# Side-chain substitutions in a minibinder for a DUF4351 protein

The site posed a problem of mixed chemistry: its helices placed leucine, valine, methionine and aromatic side chains alongside glutamates and arginines. A binder had to cover the nonpolar surface without leaving charges buried and unpaired. The target was a DUF4351 domain-containing protein from Cyanophyceae, and the binder an 88-residue helical miniprotein. All structures and binding outcomes were computed, not measured.

Target sequence: MNIAPSERPRVKSECLRLLATLRLDPARMKMISGFVDTYLKLNAAEQEIFKTEIAKFEPVKQEVVMKIVTSWQLEGKQEIIIRQLNRKVGAIAPELQEQILQLPNTQLEDLGEALLDFNSQEDLVNWLQGV

Starting binder: SDPAEEVFELAAEFSAELVRRLGNPSPAVQKVIKAISLLIAFFALPDDGDSDGPSLEVTEEDFDELEELVKDNPKAQELFLELKELLQ

Predicted structure:
């Protein structure tokens, strides 16, 4: 299913605005907004238009939508960092992967920089013990 | 009223609202709007276990596109199957 590039960010922002009006519980909100994000991937230029559209929302709706967007950004960082770790140090033990998924955003970003210097899973274990 | 018909009527209302807000959306955007509107309508209605699906304003192509959208996400697939059962 193809959407014209000029329309995609506005479709995404208006879908999230509609969701914000429905006062769904957090689980339903996360699931439905996840479908919207999966279907409407934006490039960098489209992402800027999307942010501009959200900034025009009523304050309460803007806050709801921004929480959703922030959660997407965190999940995206987690996925990339775990993939990069697998390439740098091999398969990661499930308990280490769970520790990584629980890291707050700033520590996750720090791990993303540190992993460039990792040579083994022991380096990951030592780094995680230092947080 | 029929719960399945309520889902499709609500989806039509969401689709119309999104089309109105977006102006003159392209045919491709209209298909996306229909699929997302159906998904939102299904989860916006109270969960009481209704499973009837008598009459559809949304086409089978819209269902096929929704099925394709959710096929690689196990949680979404489960909810899509619930939607299909509602409409049968």
């Amino acid at each position: 299913m193809n959407i014209a590039p000029s329309e995609r960010p506005r479709v995404k922002s208006e879908c999230l605005r509609l969701l914000a009006t429905l006062r769904l519980d957090p689980a339903r909100m996360k699931m439905i907004s996840g479908f919207v994000d999966t279907y409407l991937k934006l490039n960098a230029a489209e992402q800027e238009i999307f942010k501009t559209e959200i900034a025009k929302f009523e304050p309460v709706k803007q806050e709801v939508v921004m929480k959703i967007v922030t959660s997407w950004q965190l999940e995206g960082k987690q996925e990339i960092i775990i993939r990069q770790l697998n390439r740098k140090v091999g398969a990661i033990a499930p308990e280490l992967q769970e520790q990584i998924l629980q890291l707050p955003n700033t520590q996750l970003e720090d791990l993303g920089e540190a992993l460039l210097d990792f040579n083994s899973q022991e380096d990951l274990v030592n780094w995680l013990q230092g947080v | 009223s029929d719960p399945a018909e309520e889902v499709f009527e609500l989806a039509a209302e969401f689709s119309a609202e999104l089309v109105r807000r977006l102006g003159n959306p392209s045919p491709a955007v209209q298909k996306v709007i229909k699929a997302i509107s159906l998904l939102i309508a299904f989860f916006a209605l109270p969960d009481d276990g209704d499973s009837d699906g008598p009459s559809l304003e949304v086409t089978e192509e819209d269902f096929d596109e929704l099925e394709e959208l959710v096929k690689d996400n196990p949680k979404a697939q489960e909810l899509f199957l619930e939607l299909k059962e509602l409409l049968q």

Each variant was built on and compared with the incumbent, the best design up to that point. Residues belong to the binder unless labelled as the target's.

## Helices 1 and 2 and the following loop

Predicted binding after F14Y+A44Q+D47Q+N73H was better than that of the starting design, and all four substitutions were kept. Y14 retained the phenylalanine's packing on target L18 and L22, Q44 packed on target L24, which alanine had only grazed, and H73 made no steady contact. Q47 removed a negative charge but remained marginal to target R28. No single substitution could be credited.

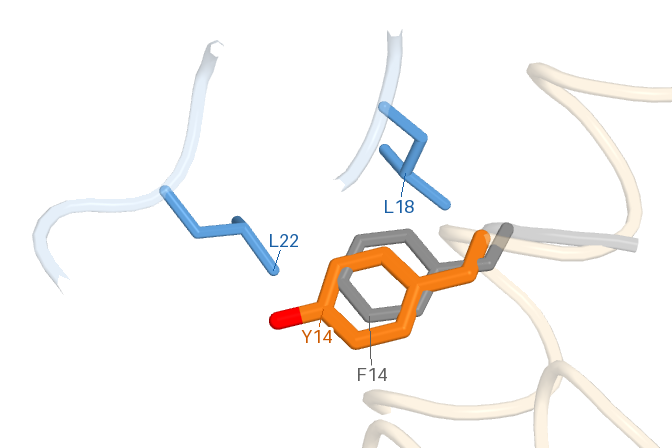
F14Y beside target L18 and L22, with the old side chain gray, the new one orange and target residues blue. The close-ups each come from a single predicted structure, whose polar contacts are dashed; the discussion ignores those that don't recur across predictions.

For V32A, the prediction was again better binding, and it was carried forward. Alanine contacted target M1 and I3 as valine had, while L56 gained packing on target K30. The smaller side chain may have let helix 2 settle more comfortably.

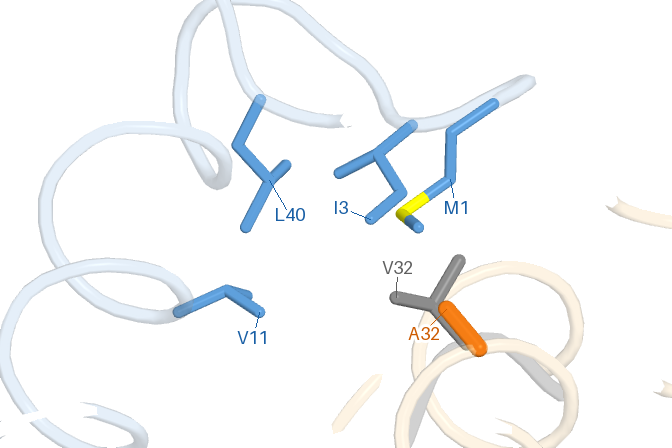
V32A with target M1, I3, V11 and L40.

Against the incumbent, P46L was predicted to be weaker. Proline had made no steady contact, and leucine only brushed target R28. Q44 and Q47 gained contacts around target L24 and D25, but L56 lost target K30. Proline may have helped shape the loop.

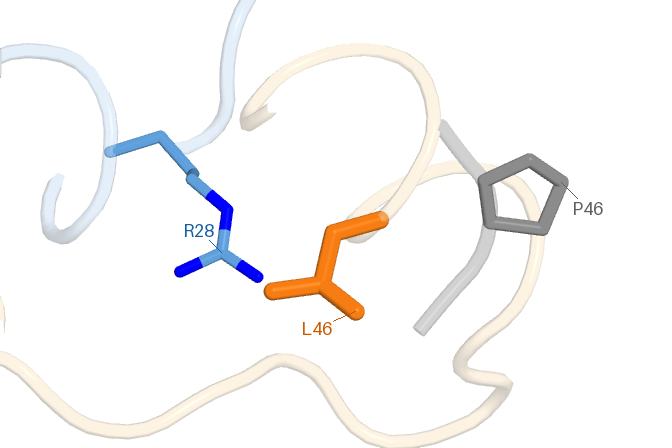
P46L near target R28.

The R21Q+L86Q variant showed poorer modelled binding. Glutamine at 21 still packed on target E14 but gave up the salt bridge to it, along with the like-charge proximity to target R17. Position 86 moved from target M1 to Y39. Losing the ion pair was a plausible cost, although it was not isolated.

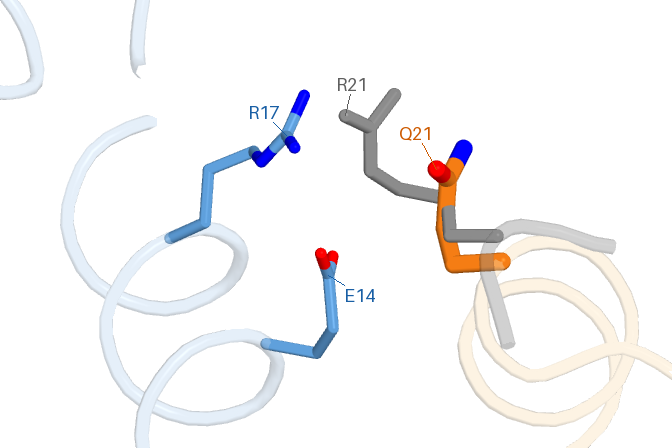
R21Q with target E14 and R17.

## Packing along the target's helices

Computed binding after L18M+F43M+P54L+S55L was far worse than the incumbent's. Both methionines kept their predecessors' partners: target E14, C15 and L18 for position 18, and target R28, M31 and I32 for position 43. L54 lost proline's contact with target A27, while L55 packed on target M31. R21 lost a backbone hydrogen bond to target R10, and L22 lost target V11, suggesting that helix 1 had loosened.

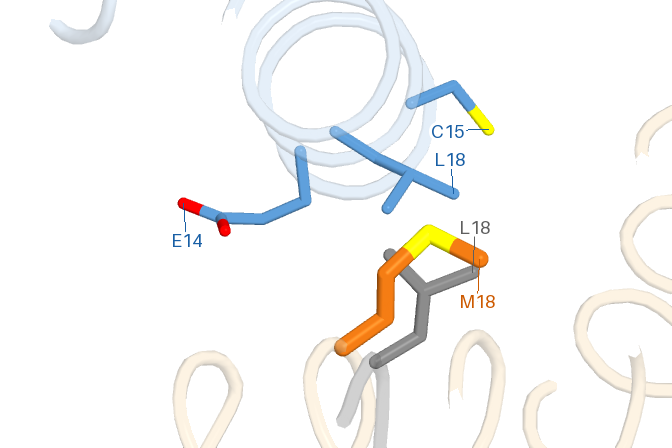
L18M with target E14, C15 and L18.

For L22V+F43M, the likely result was much worse binding. The shorter valine kept its packing on target E14 but lost that on R10 and V11. M43 preserved the phenylalanine's contacts, but the salt bridge from R21 to target E14 disappeared.

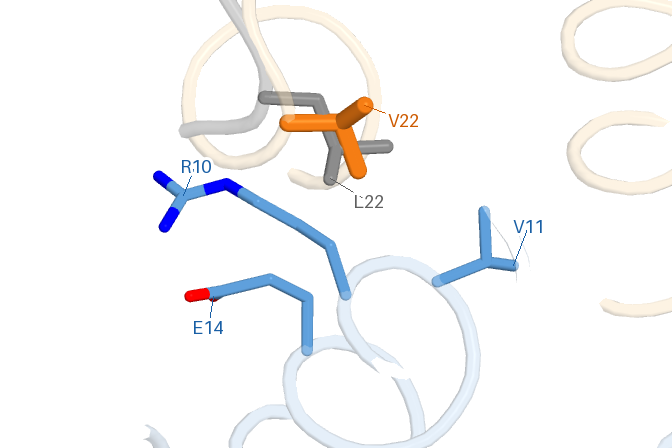
L22V with target R10, V11 and E14.

Relative to the incumbent, L22V+D62I was predicted to be stronger, and both substitutions were adopted. This time V22 packed on target R10 and V11 and released E14. D62 had grazed target M31, whereas I62 made no steady contact. The binder shifted, bringing I33 onto target V11, A35 onto target Y39 and I36 onto target V36, while Y14 left target L22 and L18 left target L18. The new seating may explain the gain; the effect of valine evidently depended on the accompanying substitution.

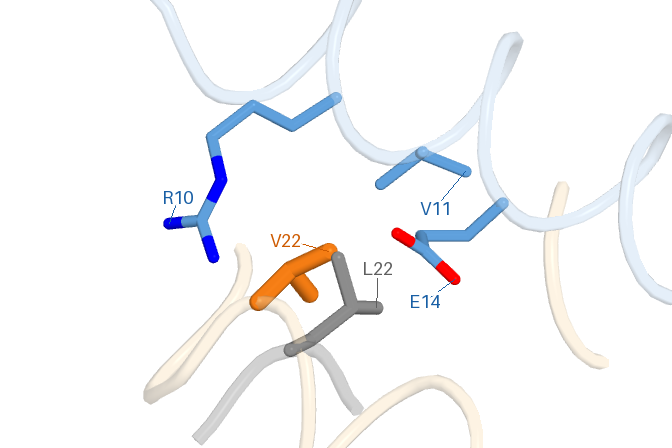
L22V beside target R10, V11 and E14.

The V29L+L66K variant showed far poorer predicted binding. L29 added target R8 to valine's partners, E7 and V11, while K66 lost leucine's light touch on target F35. The binder shifted again, costing F43 and Q47 their packing on target R28 and L69 its backbone hydrogen bond to target Y39. Either extra bulk at 29 or a charge near an aromatic surface could have displaced it.

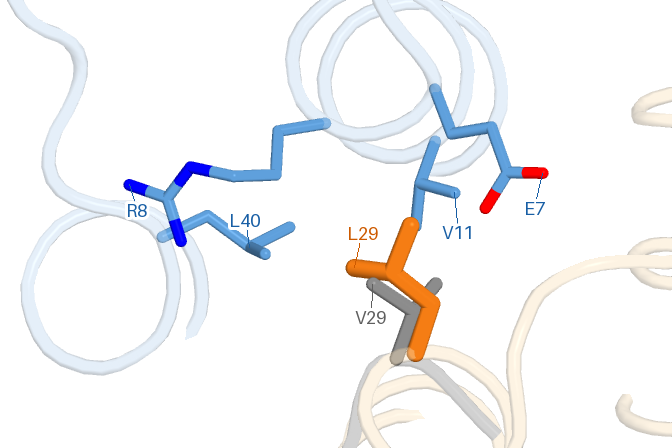
V29L with target E7, R8, V11 and L40.

## The surface from target R28 to Y39

Modelled binding after Y14F+F43L was worse than the incumbent's. F14 packed on target L18 just as tyrosine had. L43 kept target R28 and I32 but no longer reached M31, so the shorter, branched side chain may have covered this patch less well. The missing hydroxyl at 14 could also have contributed.

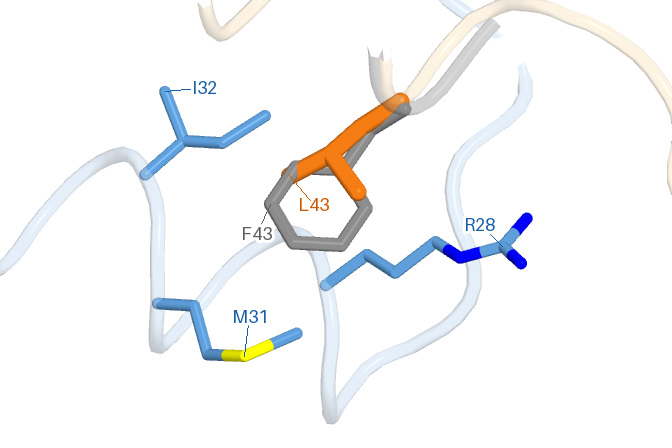
F43L with target R28, M31 and I32.

For N24G+K31R+F43M+L83I, the prediction was essentially no change. Positions 24 and 31 stayed peripheral, near target E7 and Y39 respectively. M43 kept all three of phenylalanine's partners and added a backbone hydrogen bond to target R28. I83 contacted target F35 as well as M31, while Q47 lost target R28.

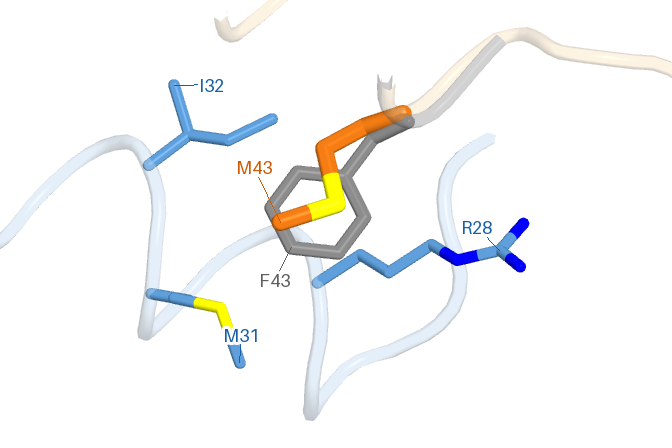
F43M with target R28, M31 and I32.

Compared with the incumbent, V22W+L79F was computed to be weaker. Both aromatics extended their reach: W22 added target E7 to R10 and V11, and F79 added target G34 to F35 and T38. However, R21 stopped packing on target E14 and Q44 left target L22. One or both larger side chains may have held neighbouring residues away from the target.

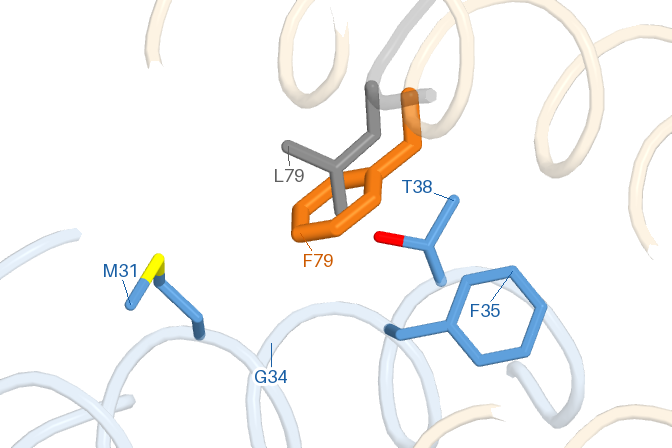
L79F with target M31, G34, F35 and T38.

The F43M variant showed essentially unchanged predicted binding. Methionine again covered target R28, M31 and I32 and formed the backbone hydrogen bond; L87 gained target M31 and Q47 lost target R28. In this pose, a long, flexible nonpolar chain apparently served as well as a ring.

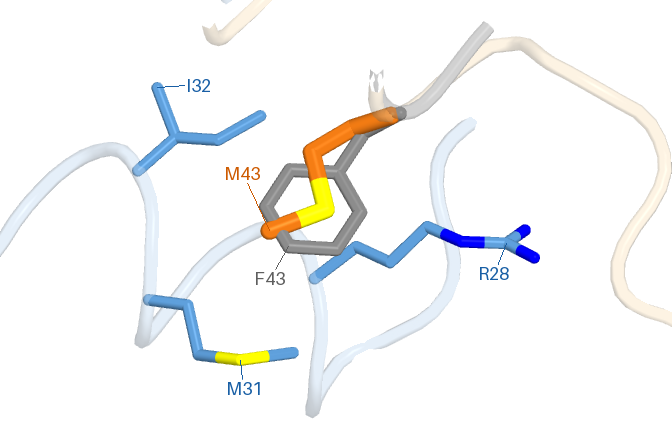
F43M beside target R28, M31 and I32.

## The surface from target V11 to L22

Predicted binding after R21K+I40M was on par with the incumbent's. Lysine preserved arginine's salt bridge to target E14, consistent with positive charge mattering more than the particular side chain. M40 reached target L18, L19 and L22 in addition to I32, isoleucine's only partner, while V70 lost target F35.

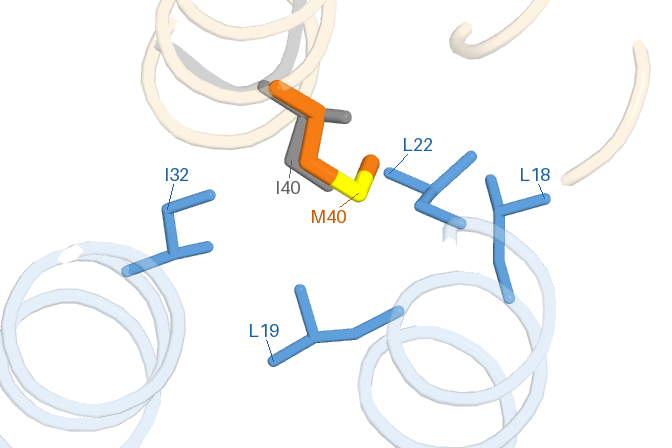
I40M with target L18, L19, L22 and I32.

For I40M alone, the computed result was likewise no real change. Methionine made the same contacts, Y14 regained target L22 and Q47 lost target R28. The wider nonpolar coverage brought no net benefit, perhaps because ordering a flexible chain has a cost. The matching outcomes also suggested that R21K was roughly neutral.

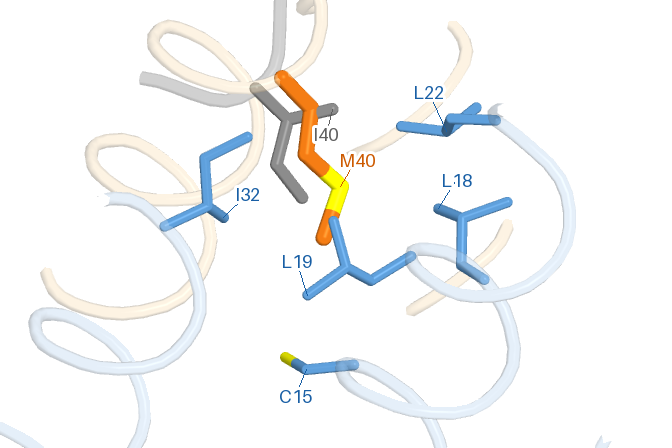
I40M with target C15, L18, L19, L22 and I32.

Set against the incumbent, I33F+Q47K+V70A+L83H was predicted to be far weaker. F33 added target C15 to V11, but K47 replaced packing on target R28 with a nearby like charge. A70 lost target F35 and only grazed Y39, and H83 put a polar ring against target M31. H73 gained a hydrogen bond to the target T38 backbone, while L69 lost its bond to target Y39. Repulsion and reduced nonpolar cover were both plausible causes.

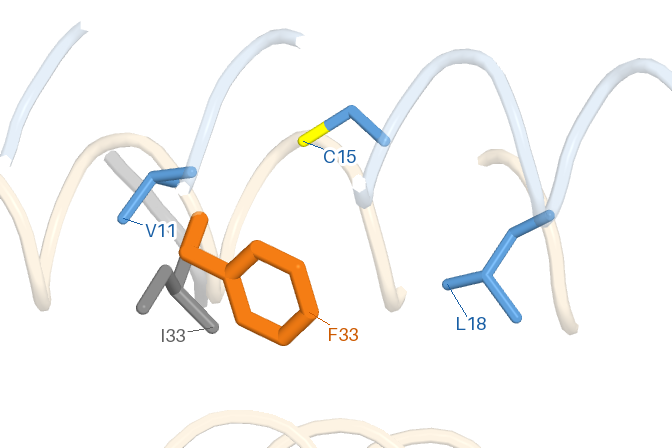
I33F with target V11, C15 and L18.

The Y14H+K31R variant showed about the same modelled binding. Histidine packed on target L18 as tyrosine had, R31 remained marginal to target Y39, and Q47 lost target R28. A smaller polar ring therefore appeared acceptable at 14.

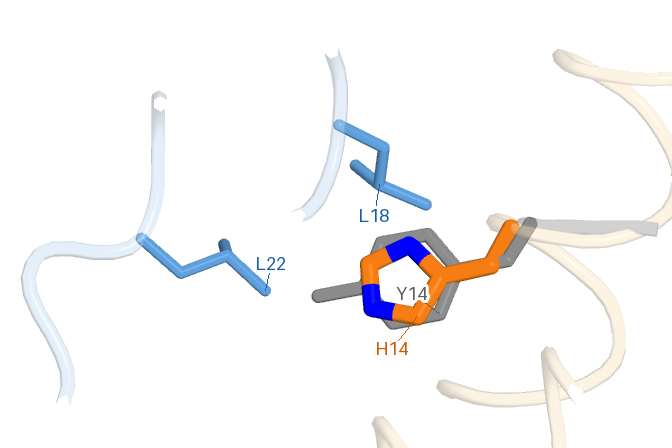
Y14H with target L18 and L22.

## The interface as a whole

The best design carried F14Y+L22V+V32A+A44Q+D47Q+D62I+N73H. It was predicted to bind far better than the starting design, with a confidently modelled interface.

Final binder: SDPAEEVFELAAEYSAELVRRVGNPSPAVQKAIKAISLLIAFFQLPQDGDSDGPSLEVTEEIFDELEELVKDHPKAQELFLELKELLQ

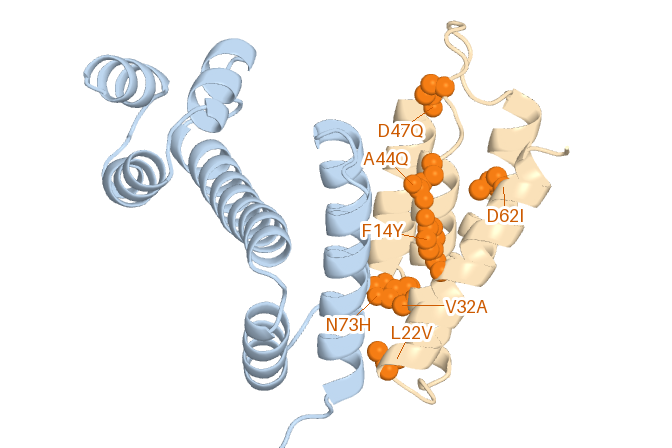
The final complex, with the target pale blue, the binder pale orange and side chains that differ from the start as orange spheres.

The predictions favored compact nonpolar residues along the target's first helix: L18, V22, V29, I33 and I36 covered the surface around target V11 and C15. Beside them, arginine or lysine at 21 paired with target E14, S26 hydrogen-bonded to target E7, and tyrosine or histidine at 14 rested on target L18.

On the target's other contact helix, phenylalanine or methionine at 43 spanned R28, M31 and I32. Target F35 and Y39 were enclosed by the binder's A32, A35, L39, V70, H73, A76 and L79, with a backbone hydrogen bond from L69. Alanine was preferred to valine at 32.

The predictions disfavored replacing P46 with leucine. Less certainly, because these changes came in combinations, they argued against losing the charge at 21, adding bulk at 22, 29, 33 or 79, shortening 43 or 70, and placing lysine near target R28 or F35. Additional contacts alone did not reliably improve predicted binding.